Interviewer: The target is a YlbF family regulator from Clostridia, and the binder is a nanobody.

Target sequence: MRRIDELKKEIIHEILNSEEYREYRRLQSEINRTPDLKRQVDEFRMRNFELQNSENVPDMFAAMENLNKEYADMRNQDIVNRYLMTEITFCRFMRDIYKDIAEAIDIDLDFLG

Starting nanobody: QVQLQESGGGLVQAGGSLRLSCAASGTIFRIKVSGWYRQAPGKERELVAGISDSGTAVYADSVKGRFTISRDNAKNTVYLQMNSLKPEDTAVYYCAVIAIEESSGYLLFLYWGQGTQVTVSS

Co-folded model of the target and the binder:
């Protein structure tokens, strides 16, 4: 086994034991044990994903206002807010790792503009 | 996480001009769309103008040809140039942005400014 394969296993272990990952997974498990809440969270996420690809500016504001109203009761639950925030925190944690690697290897990305 | 700072409102005579500014600050988000709403006393809030991240702008019929929305991406600032102002334009003007959270790549957040008063006297 190459040394890099050993280091990959070590970093995976550290990520899985990080505060960012463990808190995210703890809250995810709580959401998953509440099927109606999980359904609403999953629907809210899909609606967000669909809106980010919208090209119609006036509809986007109206759609976003309606989305916030429709899911207000879900979003006002502390567990949901904490879950979404820990997801963002964990995504940022991972993004920093990827960014550091990308900067160090200095792949020429000029073609991306 | 995003804070919006509006400026440029005030009192102006009919036929005059004002330029509203809205600067976004805070945690790094990418602004997907920016807009200006207004609300006059006893009326519902209405979209006045909006501009997408591609630069496409839309306007309410009542302001077309008089108002121009623009943005400065480097400063995360959106502007509303209001010309040929009429007493009917009197309202509190609110900046609004929809931003995408960069790390997740999908979560959208709608942010509102505190509002700035525009008063057009006859």
């Amino acid at each position: 086994m190459r040394r890099i394969d050993e280091l990959k296993k070590e970093i995976i272990h550290e990520i899985l034991n990080s505060e960012e990952y463990r808190e995210y997974r703890r809250l995810q498990s709580e959401i998953n044990r509440t099927p109606d809440l999980k359904r609403q969270v999953d629907e809210f996420r899909m609606r967000n994903f669909e809106l980010q690809n919208s090209e119609n500016v006036p509809d986007m504001f109206a759609a976003m206002e309606n989305l916030n109203k429709e899911y207000a009761d879900m979003r006002n639950q502390d567990i949901v807010n904490r879950y979404l925030m820990t997801e963002i925190t964990f995504c940022r944690f991972m993004r920093d790792i990827y960014k550091d690697i990308a900067e160090a290897i200095d792949i020429d990305l000029d073609f991306l503009g | 996480q995003v804070q919006l700072q509006e400026s440029g409102g005030g009192l102006v005579q009919a036929g005059g001009s004002l330029r509203l500014s809205c600067a976004a600050s805070g945690t790094i988000f990418r602004i997907k769309v920016s807009g200006w709403y207004r609300q006059a006393p006893g009326k519902e809030r209405e979209l006045v103008a909006g501009i997408s991240d591609s630069g496409t702008a839309v306007y309410a019929d009542s302001v077309k040809g008089r108002f121009t929305i623009s943005r400065d991406n480097a400063k995360n600032t959106v502007y509303l140039q209001m010309n040929s102002l009429k007493p009917e334009d009197t309202a509190v003007y609110y900046c609004a942005v929809i931003a995408i959270e960069e790390s997740s790549g999908y979560l959208l957040f709608l942010y509102w400014g505190q509002g700035t008063q525009v008063t057009v006297s006859s």

Where is the site?

Designer: It is mostly helical, spanning target F44 to N68 and L84 to R95. The nanobody meets it chiefly through its CDR3 loop, and numbering is sequential along each chain. All structures and binding outcomes here are computed predictions, not measurements.

Interviewer: The claim is that I98M+L108V binds better than the starting design. Agree or disagree?

Designer: Disagree; it is predicted to bind worse. In CDR3, M98 trades target F61 for L51, while the shorter V108 loses target L51, M60 and the backbone hydrogen bond to N48.

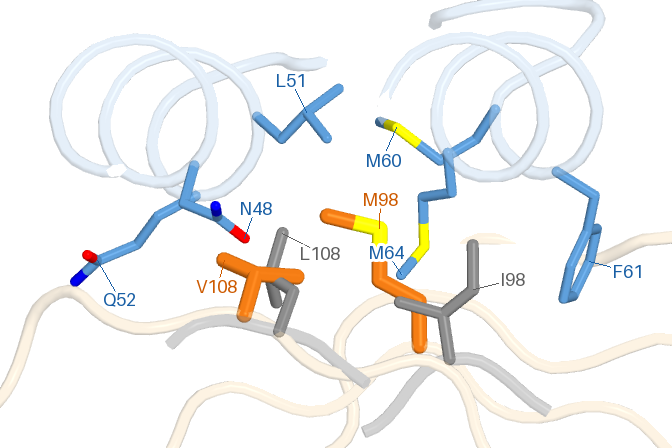
I98M+L108V with target N48, L51, M60 and F61, showing old side chains in gray, new ones in orange and target residues in blue. These views use one predicted model apiece and draw its polar contacts as dashes; the description keeps to bonds found in a majority of the models.

Interviewer: With S34L+G105R, would binding get stronger?

Designer: No, it is expected to weaken. CDR1 position 34 still grazes target F61, and CDR3 position 105 keeps its backbone bond to target Q52. The cost may lie elsewhere, as binder K32 and L108 lose some packing.

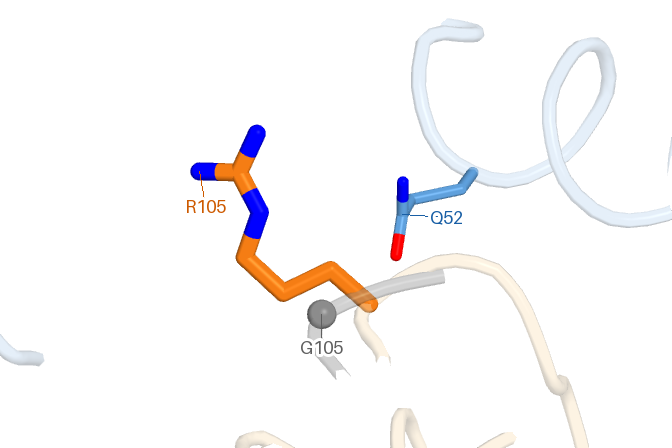
G105R with target Q52.

Interviewer: Does G35D+L108M make a weaker binder?

Designer: Yes, far weaker in the prediction. No reliable pose emerges, so contacts cannot explain it. CDR1's G35 lies by target F61, where a charge may be unwelcome.

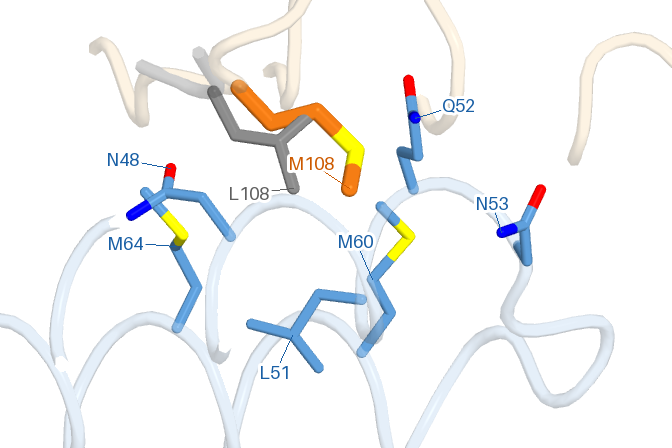
L108M laid onto the earlier pose, with target N48, L51, Q52 and M64.

Interviewer: Y106R+L108M beats the running best. Do you agree?

Designer: I disagree; predicted binding is about equal. CDR3 position 106 gives up target R45, F49 and E87 for a backbone bond to Q52. New packing by binder L107 may compensate.

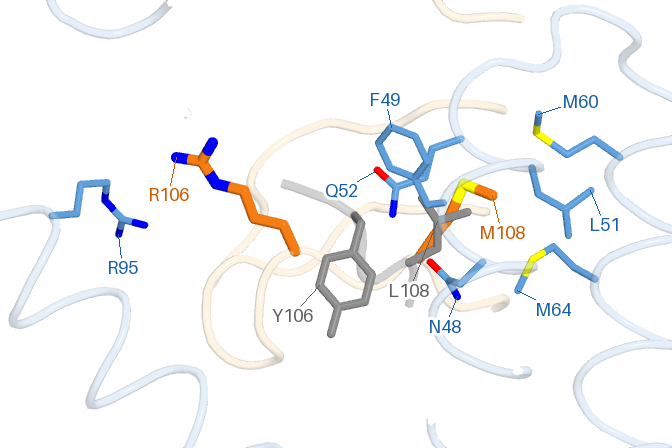
Y106R+L108M with target N48, F49, L51 and Q52.

Interviewer: Would S34N+S104R strengthen binding?

Designer: No, it is modelled as about the same. Binder N34 only brushes target F61, and R104 in CDR3 finds no lasting partner. The salt bridge to target R92 passes from binder E101 to E102.

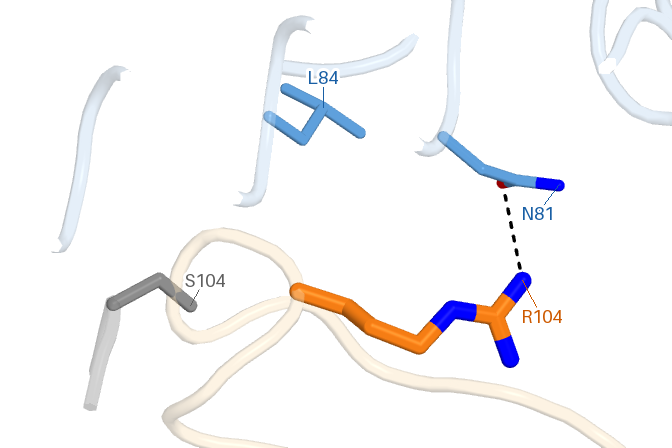
S104R with target N81 and L84, the old binder laid onto the new pose.

Interviewer: Does Y106D weaken binding?

Designer: No, predicted binding is essentially unchanged. Like arginine, aspartate swaps the tyrosine's contacts for a backbone bond to target Q52, suggesting the ring is dispensable.

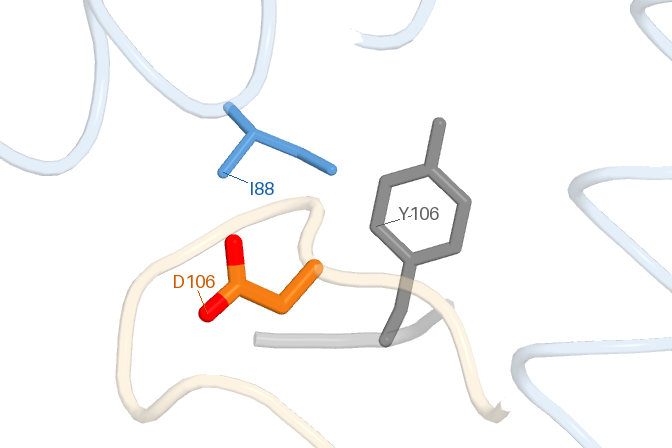
Y106D with target I88, the old binder laid onto the new pose.

Interviewer: Suppose I claim S52D+S103L binds better.

Designer: I disagree; it is predicted to be worse. In CDR2, D52 loses a faint contact with target V57, while L103 in CDR3 keeps target C91 but drops R92. Binder V33, L47 and V58 also lose packing around target V57 and P58, perhaps outweighing new contacts with target D59 and R95.

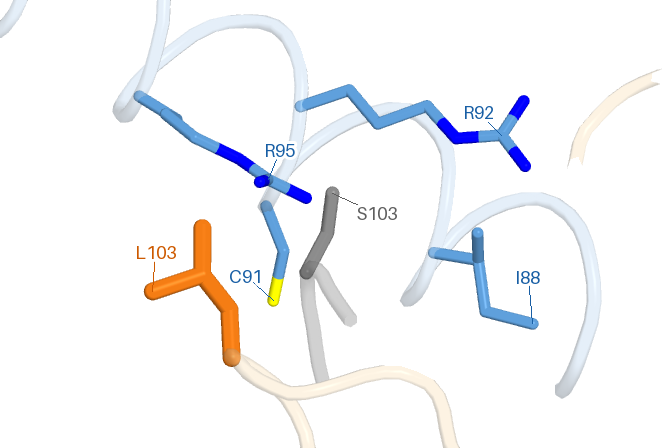
S103L with target I88, C91, R92 and R95.

Interviewer: If the binder carries V33L+S103G, does it hold more tightly?

Designer: No, modelled binding weakens. In CDR1, the larger L33 reaches the same target V57, M60 and F61. Binder G103, lacking a side chain, stops packing against target C91 and R92, and binder E101 loses its salt bridge.

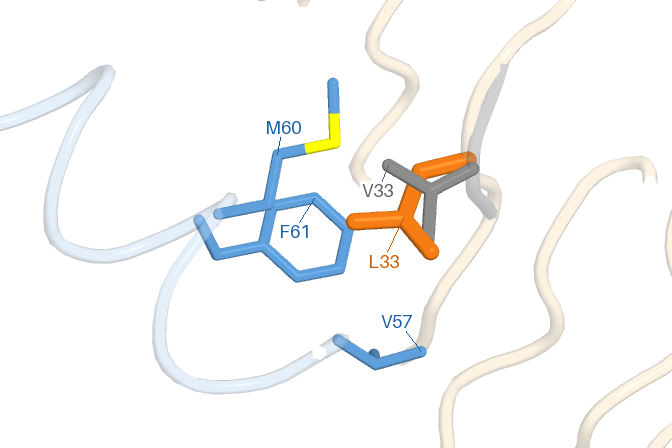
V33L with target V57, M60 and F61.

Interviewer: Is S103P+L108M a weaker binder?

Designer: No, a stronger one by prediction, and it becomes the running best. Binder P103 just skims target R95, while M108 keeps target N48, L51 and Q52. Binder T27 gains target R92, and binder E102 gains target C91. Proline may stiffen the loop helpfully, but neither substitution is tested alone.

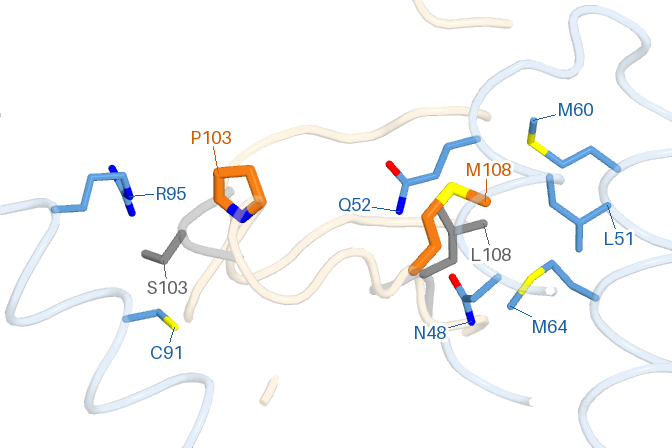
S103P+L108M with target N48, L51, Q52, C91 and R95.

Interviewer: Adding T56R improves on that. Agree or disagree?

Designer: Disagree; computed binding is about equal. This CDR2 position merely exchanges a glancing contact with target V57 for one with target N56, and the substitution is not kept.

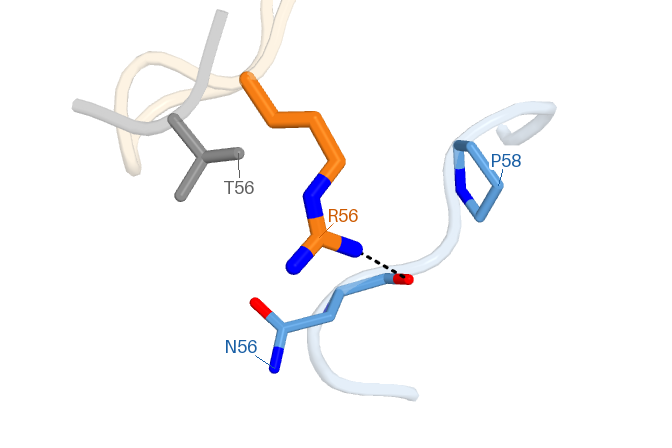
T56R with target N56 and P58.

Interviewer: Would Y106F make binding stronger?

Designer: No, it is expected to stay about level. Phenylalanine preserves the packing against target F49 and the backbone bond to Q52, so the hydroxyl seems unnecessary. Tyrosine stays.

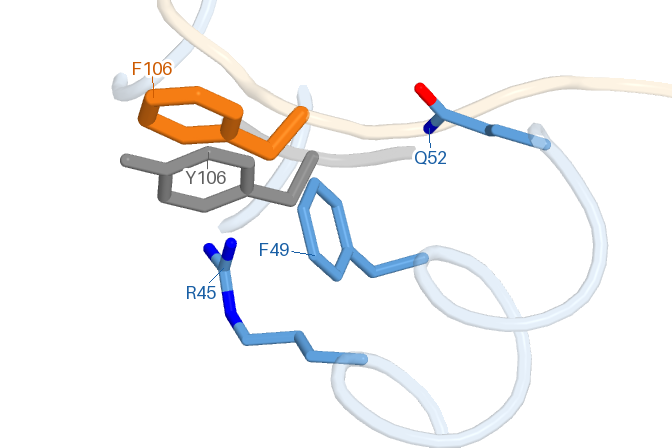
Y106F with target R45, F49 and Q52.

Interviewer: Does G35R+P103A weaken the binder?

Designer: Yes, the predicted loss is large. Yet binder R35 gains a salt bridge to target D59, and A103 rests against target C91, R92 and R95. Bulk at binder 35 may disturb its neighbours: K32 loses its hydrogen bond to target Q52, and V33 loses target M60.

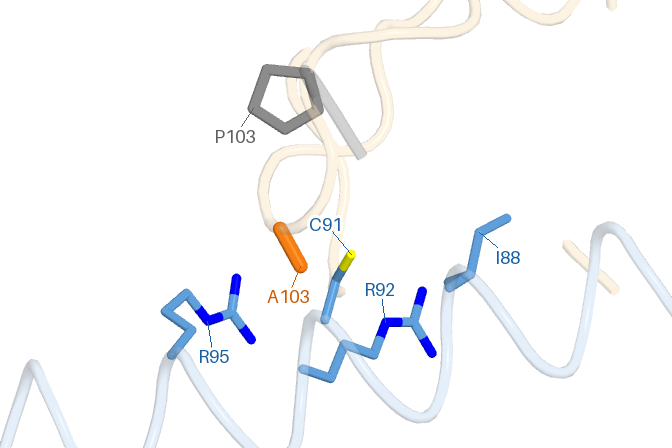
P103A with target C91, R92 and R95, the old binder laid onto the new pose.

Interviewer: The E102R+M108L variant is better than the running best. Agreed?

Designer: No, it is predicted to bind far worse. CDR3's E102 lies against target C91, R92 and R95 and forms a salt bridge with R95. Arginine loses all of that, plausibly through charge repulsion. Binder L108 keeps the methionine's contacts and adds target M64, though its share of the outcome is unknown.

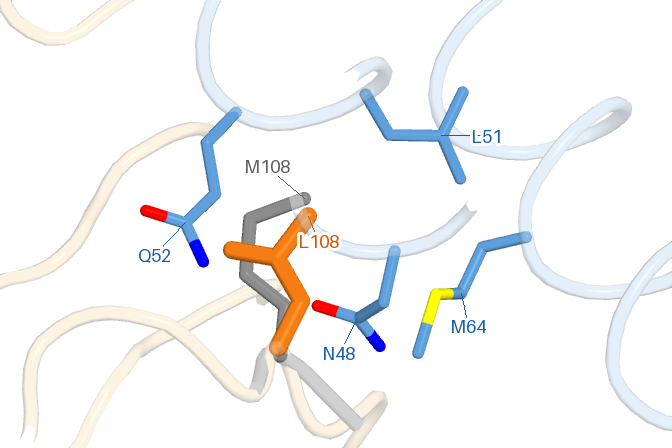
M108L with target N48, L51, Q52 and M64.

Interviewer: With G105D+L110I, would binding tighten?

Designer: No, computed binding weakens sharply. In CDR3, I110 keeps target M64 but loses F61 and E65, perhaps because it branches closer to the backbone. Binder D105 makes only marginal contacts, and its charge may sit poorly near target E87.

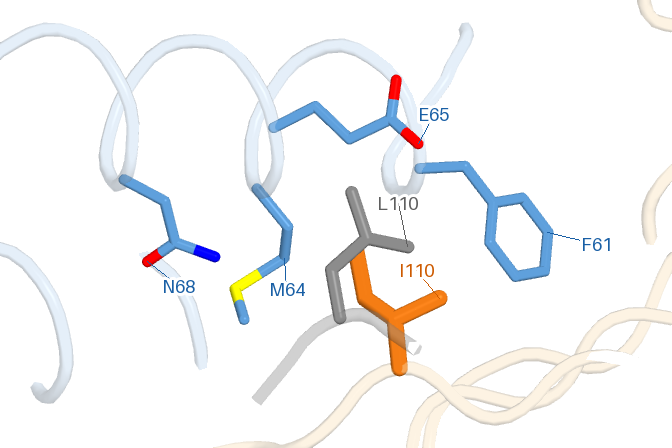
L110I with target F61, M64, E65 and N68.

Interviewer: Does T56R+G105N make binding weaker?

Designer: No, it is predicted to be stronger, and both substitutions join the running best. Binder N105 makes a backbone bond to target R45, and both hydrogen-bonds and packs with target E87. Binder R56 hardly reaches target E55. Since T56R alone changes little, the neutral amide probably supplies the gain.

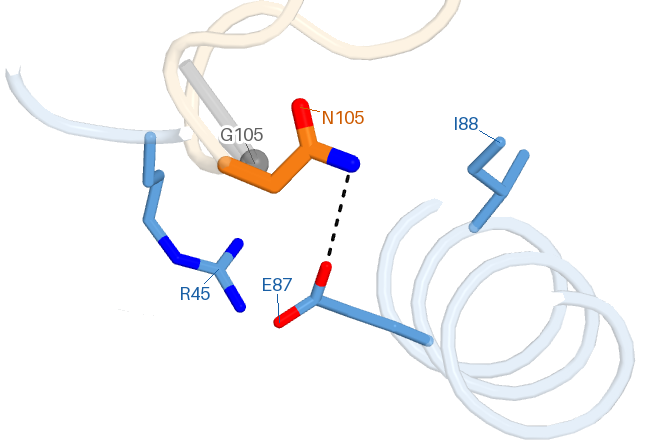
G105N with target R45, E87 and I88.

Interviewer: My claim is that E101L binds better than the running best. Agree or disagree?

Designer: Agree; modelled binding improves, and it is carried forward. In this background the glutamate only grazes target I88. Leucine packs against that hydrophobic side chain, a likely better match, and makes a backbone bond to target R92.

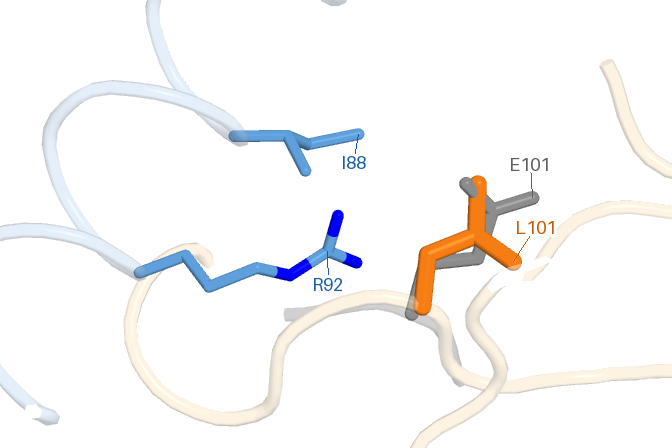
E101L with target I88 and R92.

Interviewer: Would F29S strengthen binding?

Designer: No, predicted binding stays about the same, so F29 remains. Serine removes this CDR1 residue's packing against target R95, which apparently contributes little.

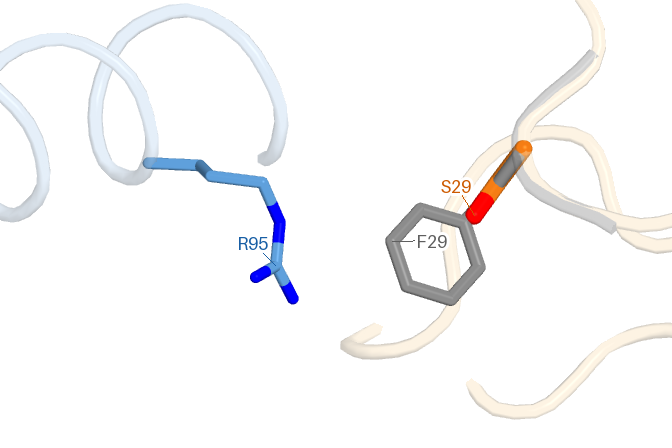
F29S with target R95.

Interviewer: Which design is best overall?

Designer: The one carrying T56R+E101L+S103P+G105N+L108M. It is predicted to bind far better than the start, with a confidently modelled interface.

Final sequence: QVQLQESGGGLVQAGGSLRLSCAASGTIFRIKVSGWYRQAPGKERELVAGISDSGRAVYADSVKGRFTISRDNAKNTVYLQMNSLKPEDTAVYYCAVIAILEPSNYLMFLYWGQGTQVTVSS

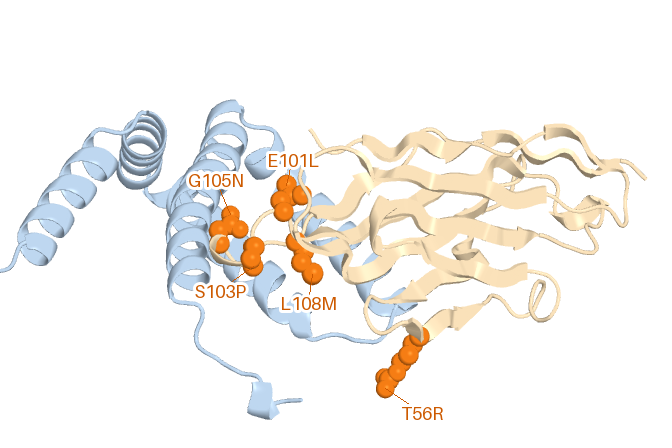
The final complex, with the target pale blue, the binder pale orange and side chains that differ from the start as orange spheres.

Interviewer: What does this target want from a binder?

Designer: The predictions favor hydrophobic cover for target M60, F61 and M64, supplied by binder V33, Y37, I98, M108 and L110. Beside that patch, binder framework R45 forms a salt bridge with target E65, and binder K32, Y106 and M108 provide hydrogen bonds around target N48 and Q52.

For the other helical stretch, they favor hydrophobic L101 and F109 against target I88, acidic E102 facing target R95, and a neutral amide at binder 105 for target E87. Proline at binder 103 is favored together with methionine at 108. Binder positions 29, 56 and 106 tolerate the replacements tried.

They lean against charged residues at binder 35 or 105, arginine at 102, valine at 108 and isoleucine at 110. Each warning is an inference, because those substitutions appear only alongside another.